# An antibody Fv at an acidic helix of a carrier domain

The target is a carrier domain-containing protein from Bacteroidota, possibly a single domain of a longer chain. Its site comprises the acidic end of a helix, the loop that follows, and a glutamate from another helix.

Target sequence: MDILNLIYESIDEINLDLESGKQIEKREDAILFGANSNLDSMGLVNLITIVEQKIEDITGEFISIADERAMSMEYNPFSDVSSLKKHVEMLLDENKN

Starting heavy and light variable domains: VH: QVQLVQSGAEVKKPGSSVKVSCKASGYTSTSYATHWVRQAPGQGLEWMGWIAPELDSAQYNEKFKGRVTITADKSTSTAYMELSSLRSEDTAVYYCARRYRGRAYWGQGTTVTVSS VL: DIQMTQSPSSLSASVGDRVTITCKASQNIDIYLAWYQQKPGKAPKSLISSKNILASGVPSRFSGSGSGTDFTLTISSLQPEDFATYFCQQRRILPRTFGQGTKVEIK

The two are predicted to dock like this:
Amino acid sequence: MDILNLIYESIDEINLDLESGKQIEKREDAILFGANSNLDSMGLVNLITIVEQKIEDITGEFISIADERAMSMEYNPFSDVSSLKKHVEMLLDENKN
Amino acid sequence: QVQLVQSGAEVKKPGSSVKVSCKASGYTSTSYATHWVRQAPGQGLEWMGWIAPELDSAQYNEKFKGRVTITADKSTSTAYMELSSLRSEDTAVYYCARRYRGRAYWGQGTTVTVSS
Amino acid sequence: DIQMTQSPSSLSASVGDRVTITCKASQNIDIYLAWYQQKPGKAPKSLISSKNILASGVPSRFSGSGSGTDFTLTISSLQPEDFATYFCQQRRILPRTFGQGTKVEIK
């Protein structure tokens, strides 16, 4: 499973609802949440929901990425694409074991 | 356009087995998980299990443990559900379902009637 | 297994009425509850997959709310095509379990 491509596909879906100057770039260092992000809190939740749905579509397993604890962690795994990718990879590896 | 097509209706005797097929089309990938759900006449929906071809993994509702086998053929985009040791209470419509881009798509249903 | 209990089992309403269907889970399922519409002789159709988000193409008169154990599907202005049976399903843990259904009849 190509997690990076799965995240990029999710970004494509979010971008359908965003103005061209507000769209999220498909790059590993693209900002998803924080002062310089084009996404507000609801936009981030929507993106993560799409990622969760795509993972379930492929694996049949539900993996909670957007729980309240993850949104309030000292380290924000949702700050950019690279951080989200690593977080998803960690969750999938834990579930596999 | 995503489409799931199931095999035709079956009439079975108690103690026998049934194998229902579910072929998907309109996808760009054959790796998507397939769920199986049944509905007895006048009753609600009951989840039977699923197969995730990406993980080479199937999981079953414990209620059906030992009687249900779910498999997939990636080359034909077809999933199968086999239910053995059939009983009269297994009379139901059997559905396959797949999620694609956040939406659930369902097959047309396969009626299985178990009678003497 | 998580038991899902719907209320009411059936109801009759007129076109234009606001209809509310509730679903209660026997344990916390967070926001991972789906809603389906099923018409006689047809496969179920997804209305909400999770997080109270409407599936694409579902009319805006449908809405979902709730989290934890108590969930609601609302039809703000009932239409003739909304005659159906509605099911909730929890998607938090295996096995996936459904409510018993709510039959909506148009007077």

All structures and binding effects here come from computational prediction, not from measurement. Residues are numbered sequentially along each chain, and the binder's are labelled heavy or light. Each step modifies the baseline, the best design so far.

At the outset, basic binder side chains pair with target Glu13, Glu52, Glu56 and Asp57. The second heavy loop covers target Ile58 through Glu61, and the light chain meets target Phe62.

## The helix end and its flanks

The first step puts arginine in place of heavy Ala33, whose backbone hydrogen-bonds to the backbone of target Asp57. The modelled interface deteriorates, and no reliable pose emerges. Such a close approach of main chains probably leaves little room for a long side chain.

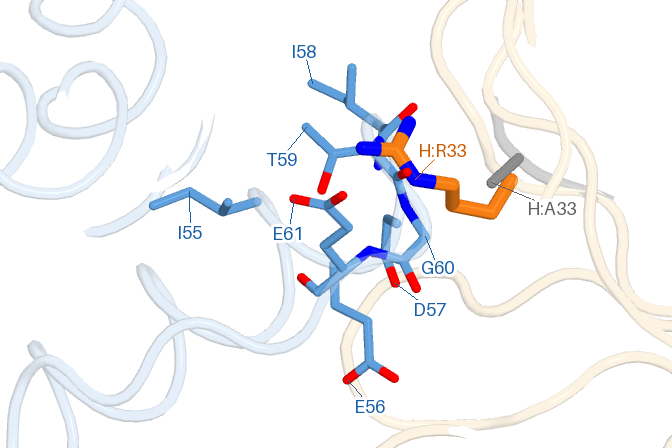
Arginine (orange) in place of heavy Ala33 (gray), with target Ile55 through Glu61 (blue). These views use one predicted model apiece and draw its polar contacts as dashes; the text follows the consensus of the predictions, so the two can differ.

The next step combines asparagine in place of heavy Arg99, tryptophan in place of light Tyr32 and serine in place of light Arg91. Both arginines form salt bridges to target Glu56, the heavy one also to Asp57, while the tyrosine rests on target Phe62. The combination is predicted to impair binding. Its geometry is uncertain, and lost charge cannot be separated from added bulk as the cause.

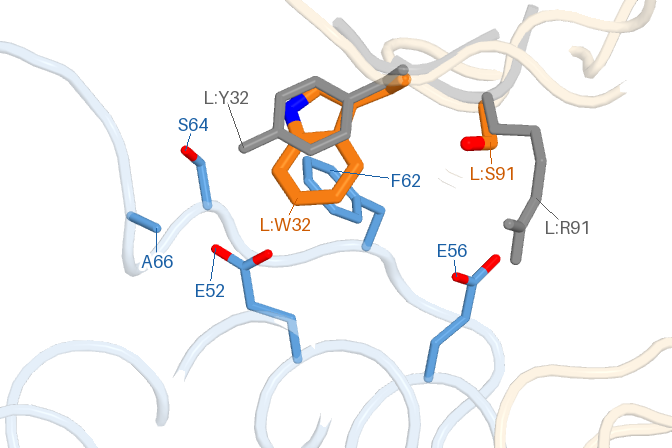
Tryptophan in place of light Tyr32 and serine in place of light Arg91, with target Glu52, Glu56 and Phe62.

Serine in place of heavy Gly102 alters a residue that hydrogen-bonds through its backbone to target Asp57. This variant comes out behind in the prediction, without a dependable placement. Glycine may permit a loop conformation or a close fit that serine hinders.

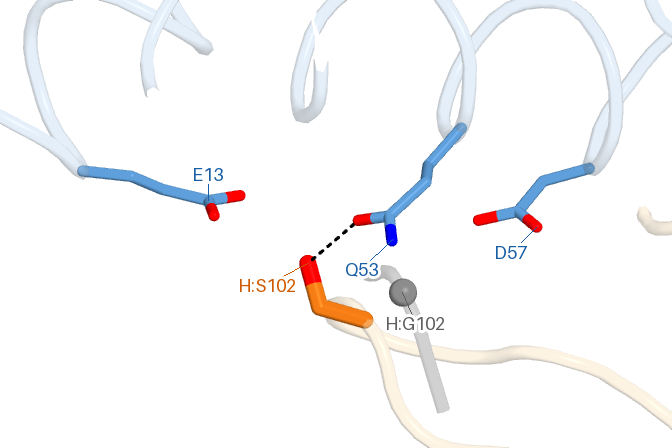
Serine in place of heavy Gly102, with target Glu13, Gln53 and Asp57.

Heavy Glu54 lies against target Ile58. Leucine in its place is predicted to be deleterious. Although leucine would seem a natural partner for isoleucine, the modelled complex is too uncertain to explain the result.

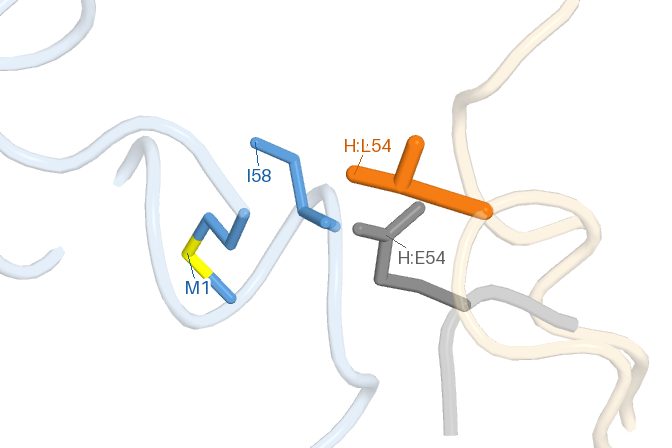
Leucine in place of heavy Glu54, with target Met1 and Ile58.

Lysines in place of heavy Tyr32 and Glu54 come together with histidine in place of heavy Tyr100. The first two original residues contact target Asp57 and Ile58 respectively, and the third only grazes Asp57. The set is predicted to destabilize the complex. No trustworthy pose results, and no single substitution can be blamed.

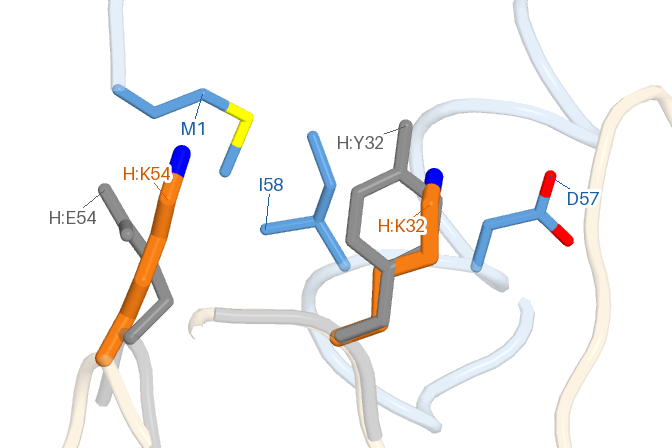
Lysines in place of heavy Tyr32 and Glu54, with target Met1, Asp57 and Ile58.

## The arginines of the third heavy loop

Valine in place of heavy Arg103 changes a residue that has no consistent contact with the target. The modelled interface improves, and this becomes the baseline. Valine makes no lasting contact either, but light Ile31, Ser50 and Lys51 now gather against target Phe62. Meanwhile heavy Arg99 releases target Asp57, and heavy Trp50 leaves target Gly60. The benefit appears indirect, perhaps through altered conformation or less charge crowding in an arginine-rich loop.

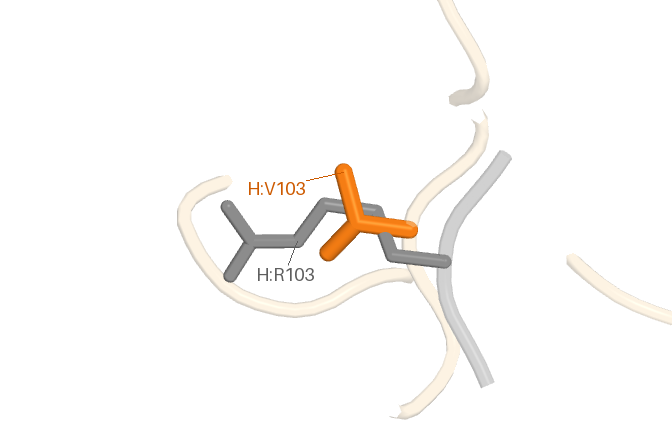
Valine in place of heavy Arg103, with no target residue near enough to show.

The following step puts valine in place of heavy Arg101, which forms a salt bridge to target Glu13 and a backbone hydrogen bond to target Asp57. It is predicted to impair binding severely, and the binder can no longer be placed with confidence. A short, nonpolar side chain presumably lacks both the reach and the charge to engage the glutamate.

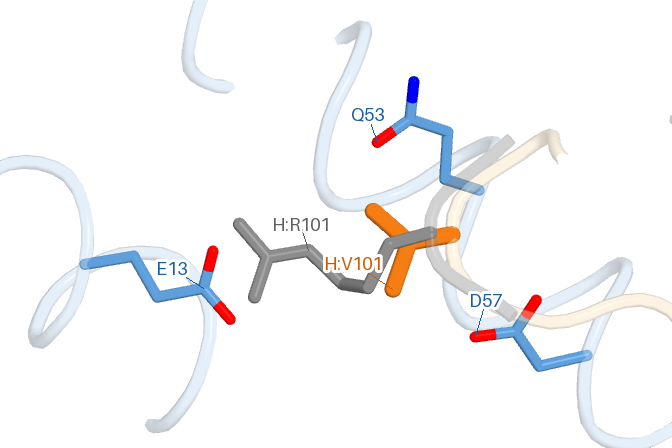
Valine in place of heavy Arg101, with target Glu13, Gln53 and Asp57.

## The second heavy loop

Proline in place of heavy Trp50 removes an indole that lies against target Glu61. The variant comes out behind in the prediction. Proline only brushes target Gly60, and the binder shifts. Heavy Gln59 takes up target Glu61 and heavy Arg99 regains target Asp57, but the light chain loses its salt bridge to target Glu52 and some packing on Phe62. The broad ring probably helps set the binder's orientation, though proline may also distort the backbone.

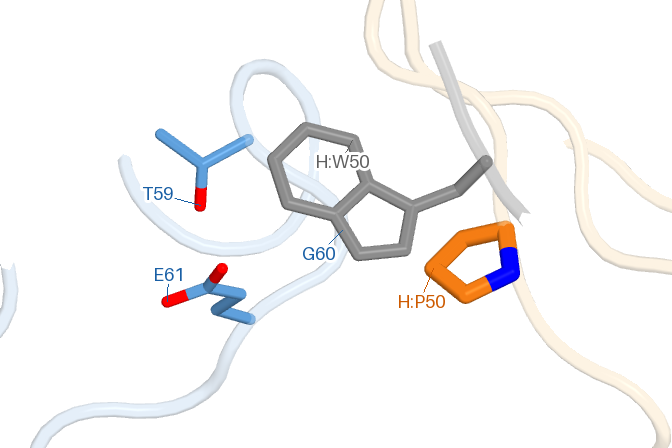
Proline in place of heavy Trp50, with target Thr59, Gly60 and Glu61.

Heavy Leu55 rests on target Thr59. With glutamate in its place, the modelled interface deteriorates. The new side chain leaves the threonine and scarcely reaches target Ile58, while light Ile31 loses target Phe62. Reduced packing is a plausible cause on this baseline.

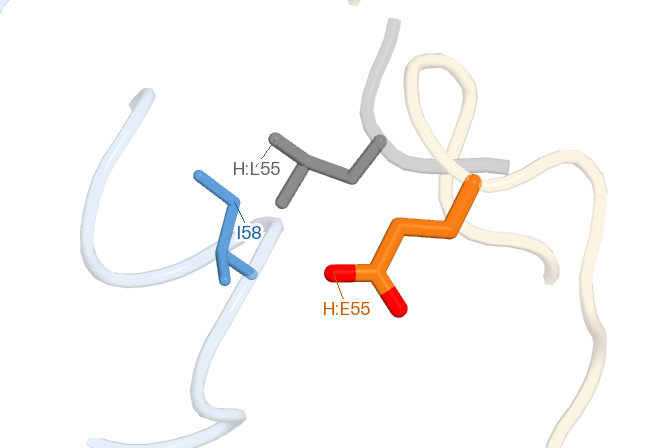
Glutamate in place of heavy Leu55, with target Ile58.

## The acidic pair and its surroundings

Threonine in place of heavy Arg99 removes a side chain that lies along target Glu56 and pairs with its charge. The substitution is predicted to be strongly beneficial and joins heavy Val103 in the baseline. Threonine hydrogen-bonds to target Asp57, and heavy Arg101 gains packing against target Ile50 and a hydrogen bond to Gln53. Light Lys51 recovers a hydrogen bond to target Thr49, although the recently acquired contacts with target Phe62 disappear. A compact polar residue apparently lets the loop settle against the helix, which may be worth more than a salt bridge even on an acidic surface.

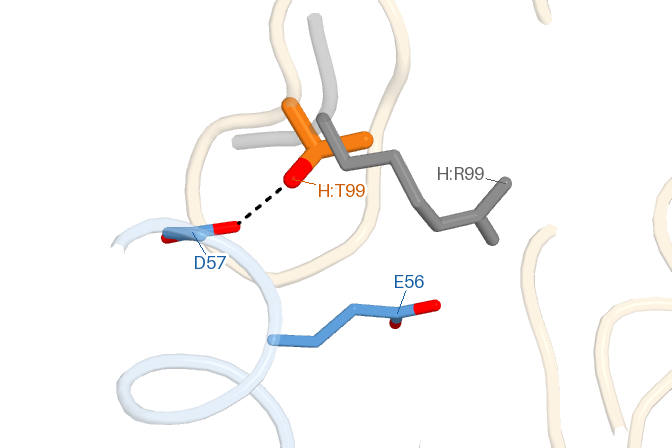
Threonine in place of heavy Arg99, with target Glu56 and Asp57.

Aspartate in place of heavy Ser31, a residue in marginal contact with target Ile58, is predicted to be neutral and is not kept. The aspartate finds no regular partner, probably because it sits at the exposed rim.

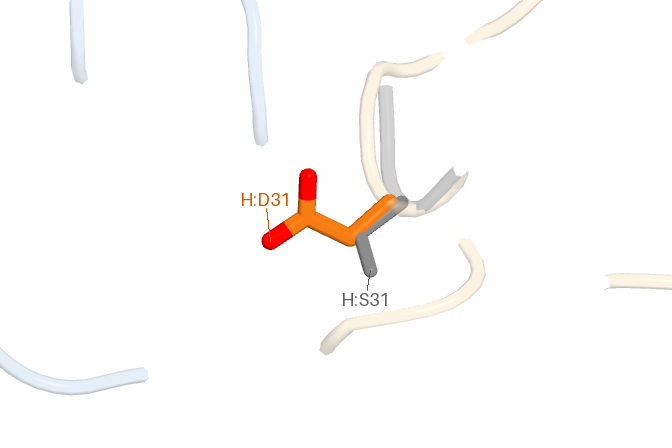
Aspartate in place of heavy Ser31, with no target residue near enough to show.

Glutamate in place of heavy Leu55 now recurs on the newer baseline, where leucine still meets target Thr59. The prediction is essentially unchanged, so leucine stays. This time glutamate preserves the threonine contact, presumably through its methylene groups, and light Arg91 gains a salt bridge to target Glu56. The cost of this substitution seems to depend on the surrounding interface.

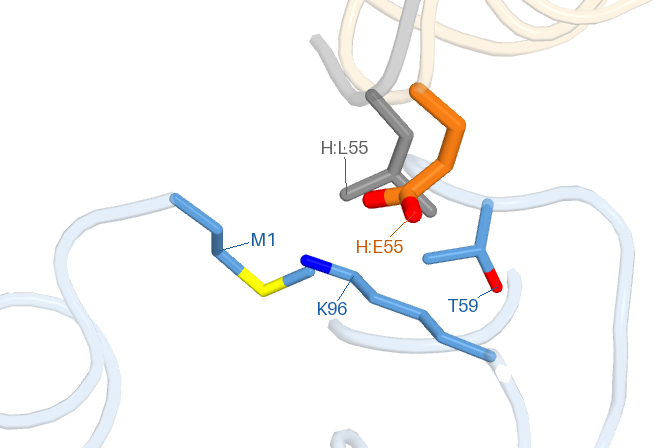
Glutamate in place of heavy Leu55, with target Met1, Thr59 and Lys96.

Another step brings histidine in place of heavy Tyr100, lysine in place of heavy Arg101 and glutamate in place of light Ile31. The tyrosine skims target Asp57 and the isoleucine has no persistent contact, whereas the arginine engages target Glu13, Ile50, Gln53 and Asp57. Together they are predicted to destabilize the complex. Histidine and glutamate remain as peripheral as their predecessors, and lysine retains only the backbone bond to target Asp57. This suggests that positive charge alone cannot replace arginine's reach and broad guanidinium group, although that substitution is not isolated.

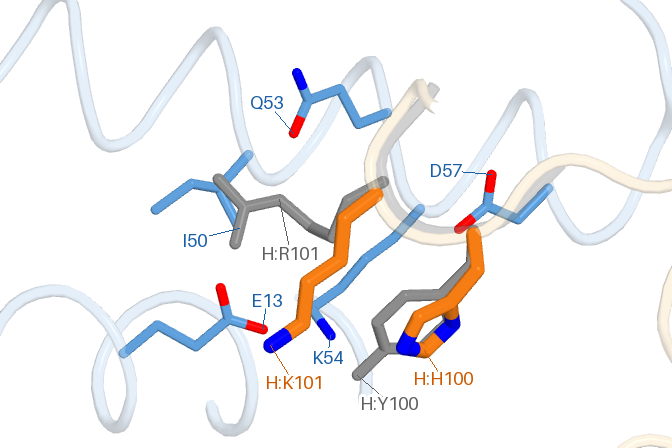
Lysine in place of heavy Arg101 and histidine in place of heavy Tyr100, with target Glu13, Ile50, Gln53 and Asp57.

## Where the light and heavy loops meet

Light Arg91 makes only glancing contact with target Glu56 and Phe62 in this baseline. Histidine in its place comes out level in the prediction and is not adopted. The ring settles against target Phe62, as do light Ile31, Ser50 and Lys51, while the lysine gives up its hydrogen bond to target Thr49. The gains and the loss may roughly cancel.

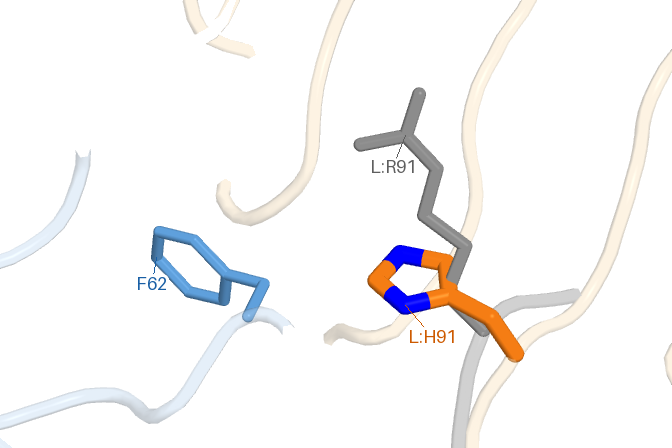
Histidine in place of light Arg91, with target Phe62.

Lysine in place of light Arg92 exchanges basic residues at a position with no stable target partner. The modelled interface holds steady, and the baseline stands. Lysine is equally unengaged, which probably explains the indifference.

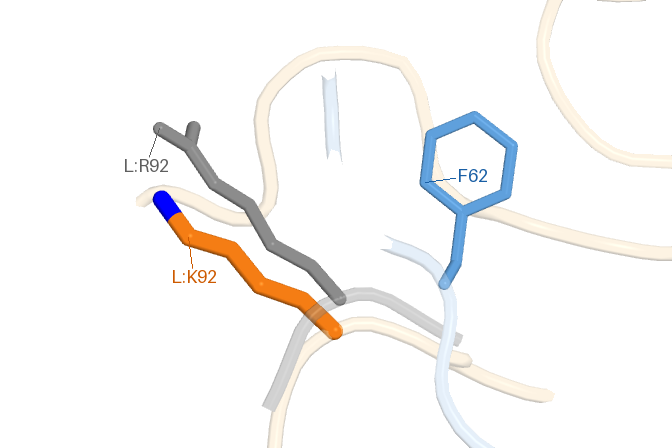
Lysine in place of light Arg92, with target Phe62.

Isoleucine in place of heavy Thr99, which hydrogen-bonds to target Asp57, keeps a branched side chain but removes the hydroxyl. It is predicted to be deleterious. Isoleucine leans on target Glu56 without making that bond, and heavy Arg101 now lies near the like charge of target Lys54. Threonine's advantage therefore seems to involve its small size and polarity, beyond simply removing arginine.

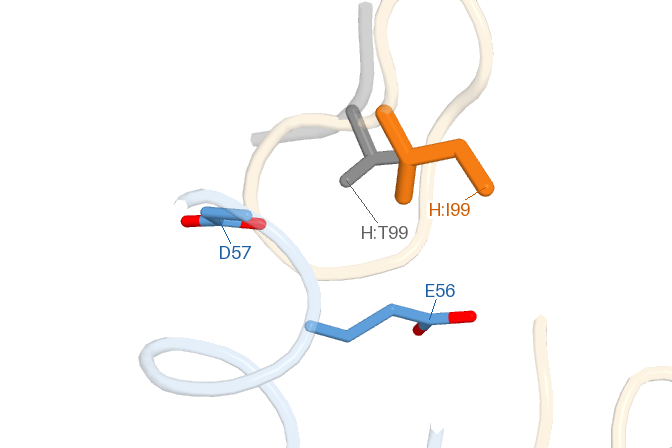
Isoleucine in place of heavy Thr99, with target Glu56 and Asp57.

Next, glutamate in place of heavy Leu55 is combined with asparagines in place of light Tyr32 and Leu94. The heavy leucine contacts target Thr59, the tyrosine contacts target Phe62, and the light leucine has no regular partner. This design comes out ahead in the prediction, and all three substitutions enter the baseline. Heavy Glu55 and light Asn32 maintain their predecessors' contacts, light Asn94 just reaches target Glu61, and light Arg91 forms a salt bridge to target Glu56. The glutamate alone produces that bridge without a predicted gain, so the light substitutions probably contribute, separately or in concert with it. The contacts do not reveal how.

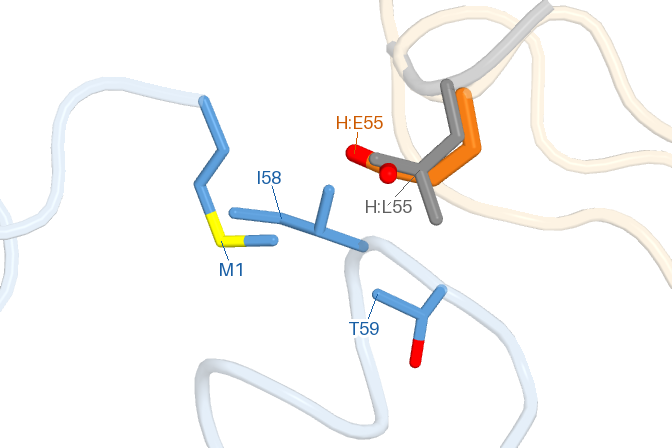
Glutamate in place of heavy Leu55, with target Met1, Ile58 and Thr59.

Histidine in place of light Arg91 returns, now with the arginine paired to target Glu56. The modelled interface deteriorates sharply. Histidine hydrogen-bonds to that glutamate and lies against both it and target Phe62, but the binder changes position. A shorter, largely uncharged side chain is probably a poor replacement once the salt bridge is established, which would fit its neutrality when the bridge is absent.

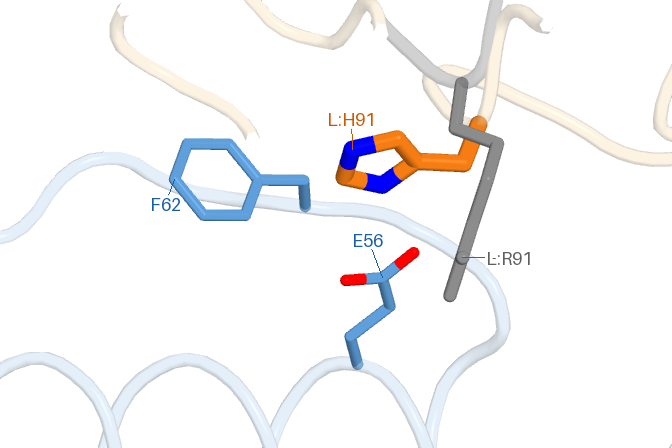
Histidine in place of light Arg91, with target Glu56 and Phe62.

## The interface as a whole

The best design carries heavy Glu55, Thr99 and Val103 with light Asn32 and Asn94. It comes out far ahead of the start in the prediction, and its interface is modelled with confidence.

Its sequences: VH: QVQLVQSGAEVKKPGSSVKVSCKASGYTSTSYATHWVRQAPGQGLEWMGWIAPEEDSAQYNEKFKGRVTITADKSTSTAYMELSSLRSEDTAVYYCARTYRGVAYWGQGTTVTVSS VL: DIQMTQSPSSLSASVGDRVTITCKASQNIDINLAWYQQKPGKAPKSLISSKNILASGVPSRFSGSGSGTDFTLTISSLQPEDFATYFCQQRRINPRTFGQGTKVEIK

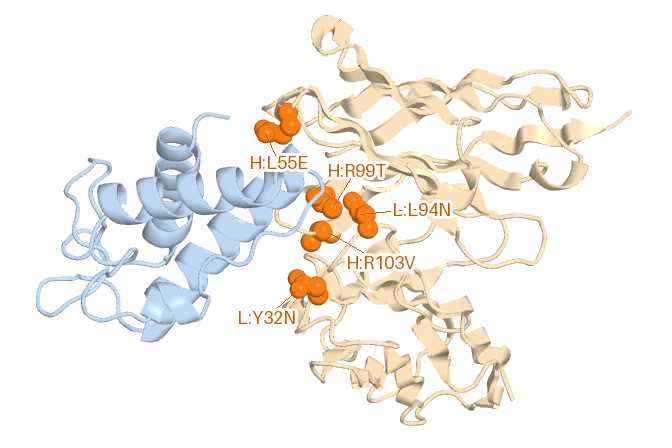
The final complex, with the target pale blue, the binder pale orange and the substituted side chains as orange spheres.

The predictions favor a binder that surrounds target Asp57 with hydrogen bonds, from the backbones of heavy Ala33, Arg101 and Gly102 and from a small polar residue, threonine, at heavy position 99. They favor positive charge where it has a definite partner: heavy Arg101 with target Glu13, light Lys51 with target Glu52, and light Arg91 and Arg96 with target Glu56.

Packing completes the modelled site. Aromatic heavy Tyr32 and Trp50 cover the helix end and adjoining loop, with heavy Glu54 against target Ile58. Heavy position 55 accepts leucine or glutamate where contact with target Thr59 survives, and light position 32 need not be aromatic in the final combination. Away from the contact surface, valine is preferred to arginine at heavy position 103.

The predictions disfavor enlarging heavy Ala33 or Gly102, shortening heavy Arg101, and placing proline at heavy position 50, leucine at 54, or arginine or isoleucine at 99. They also argue against replacing light Arg91 once it pairs with the target, since a substitution tolerated on one baseline can be costly on another.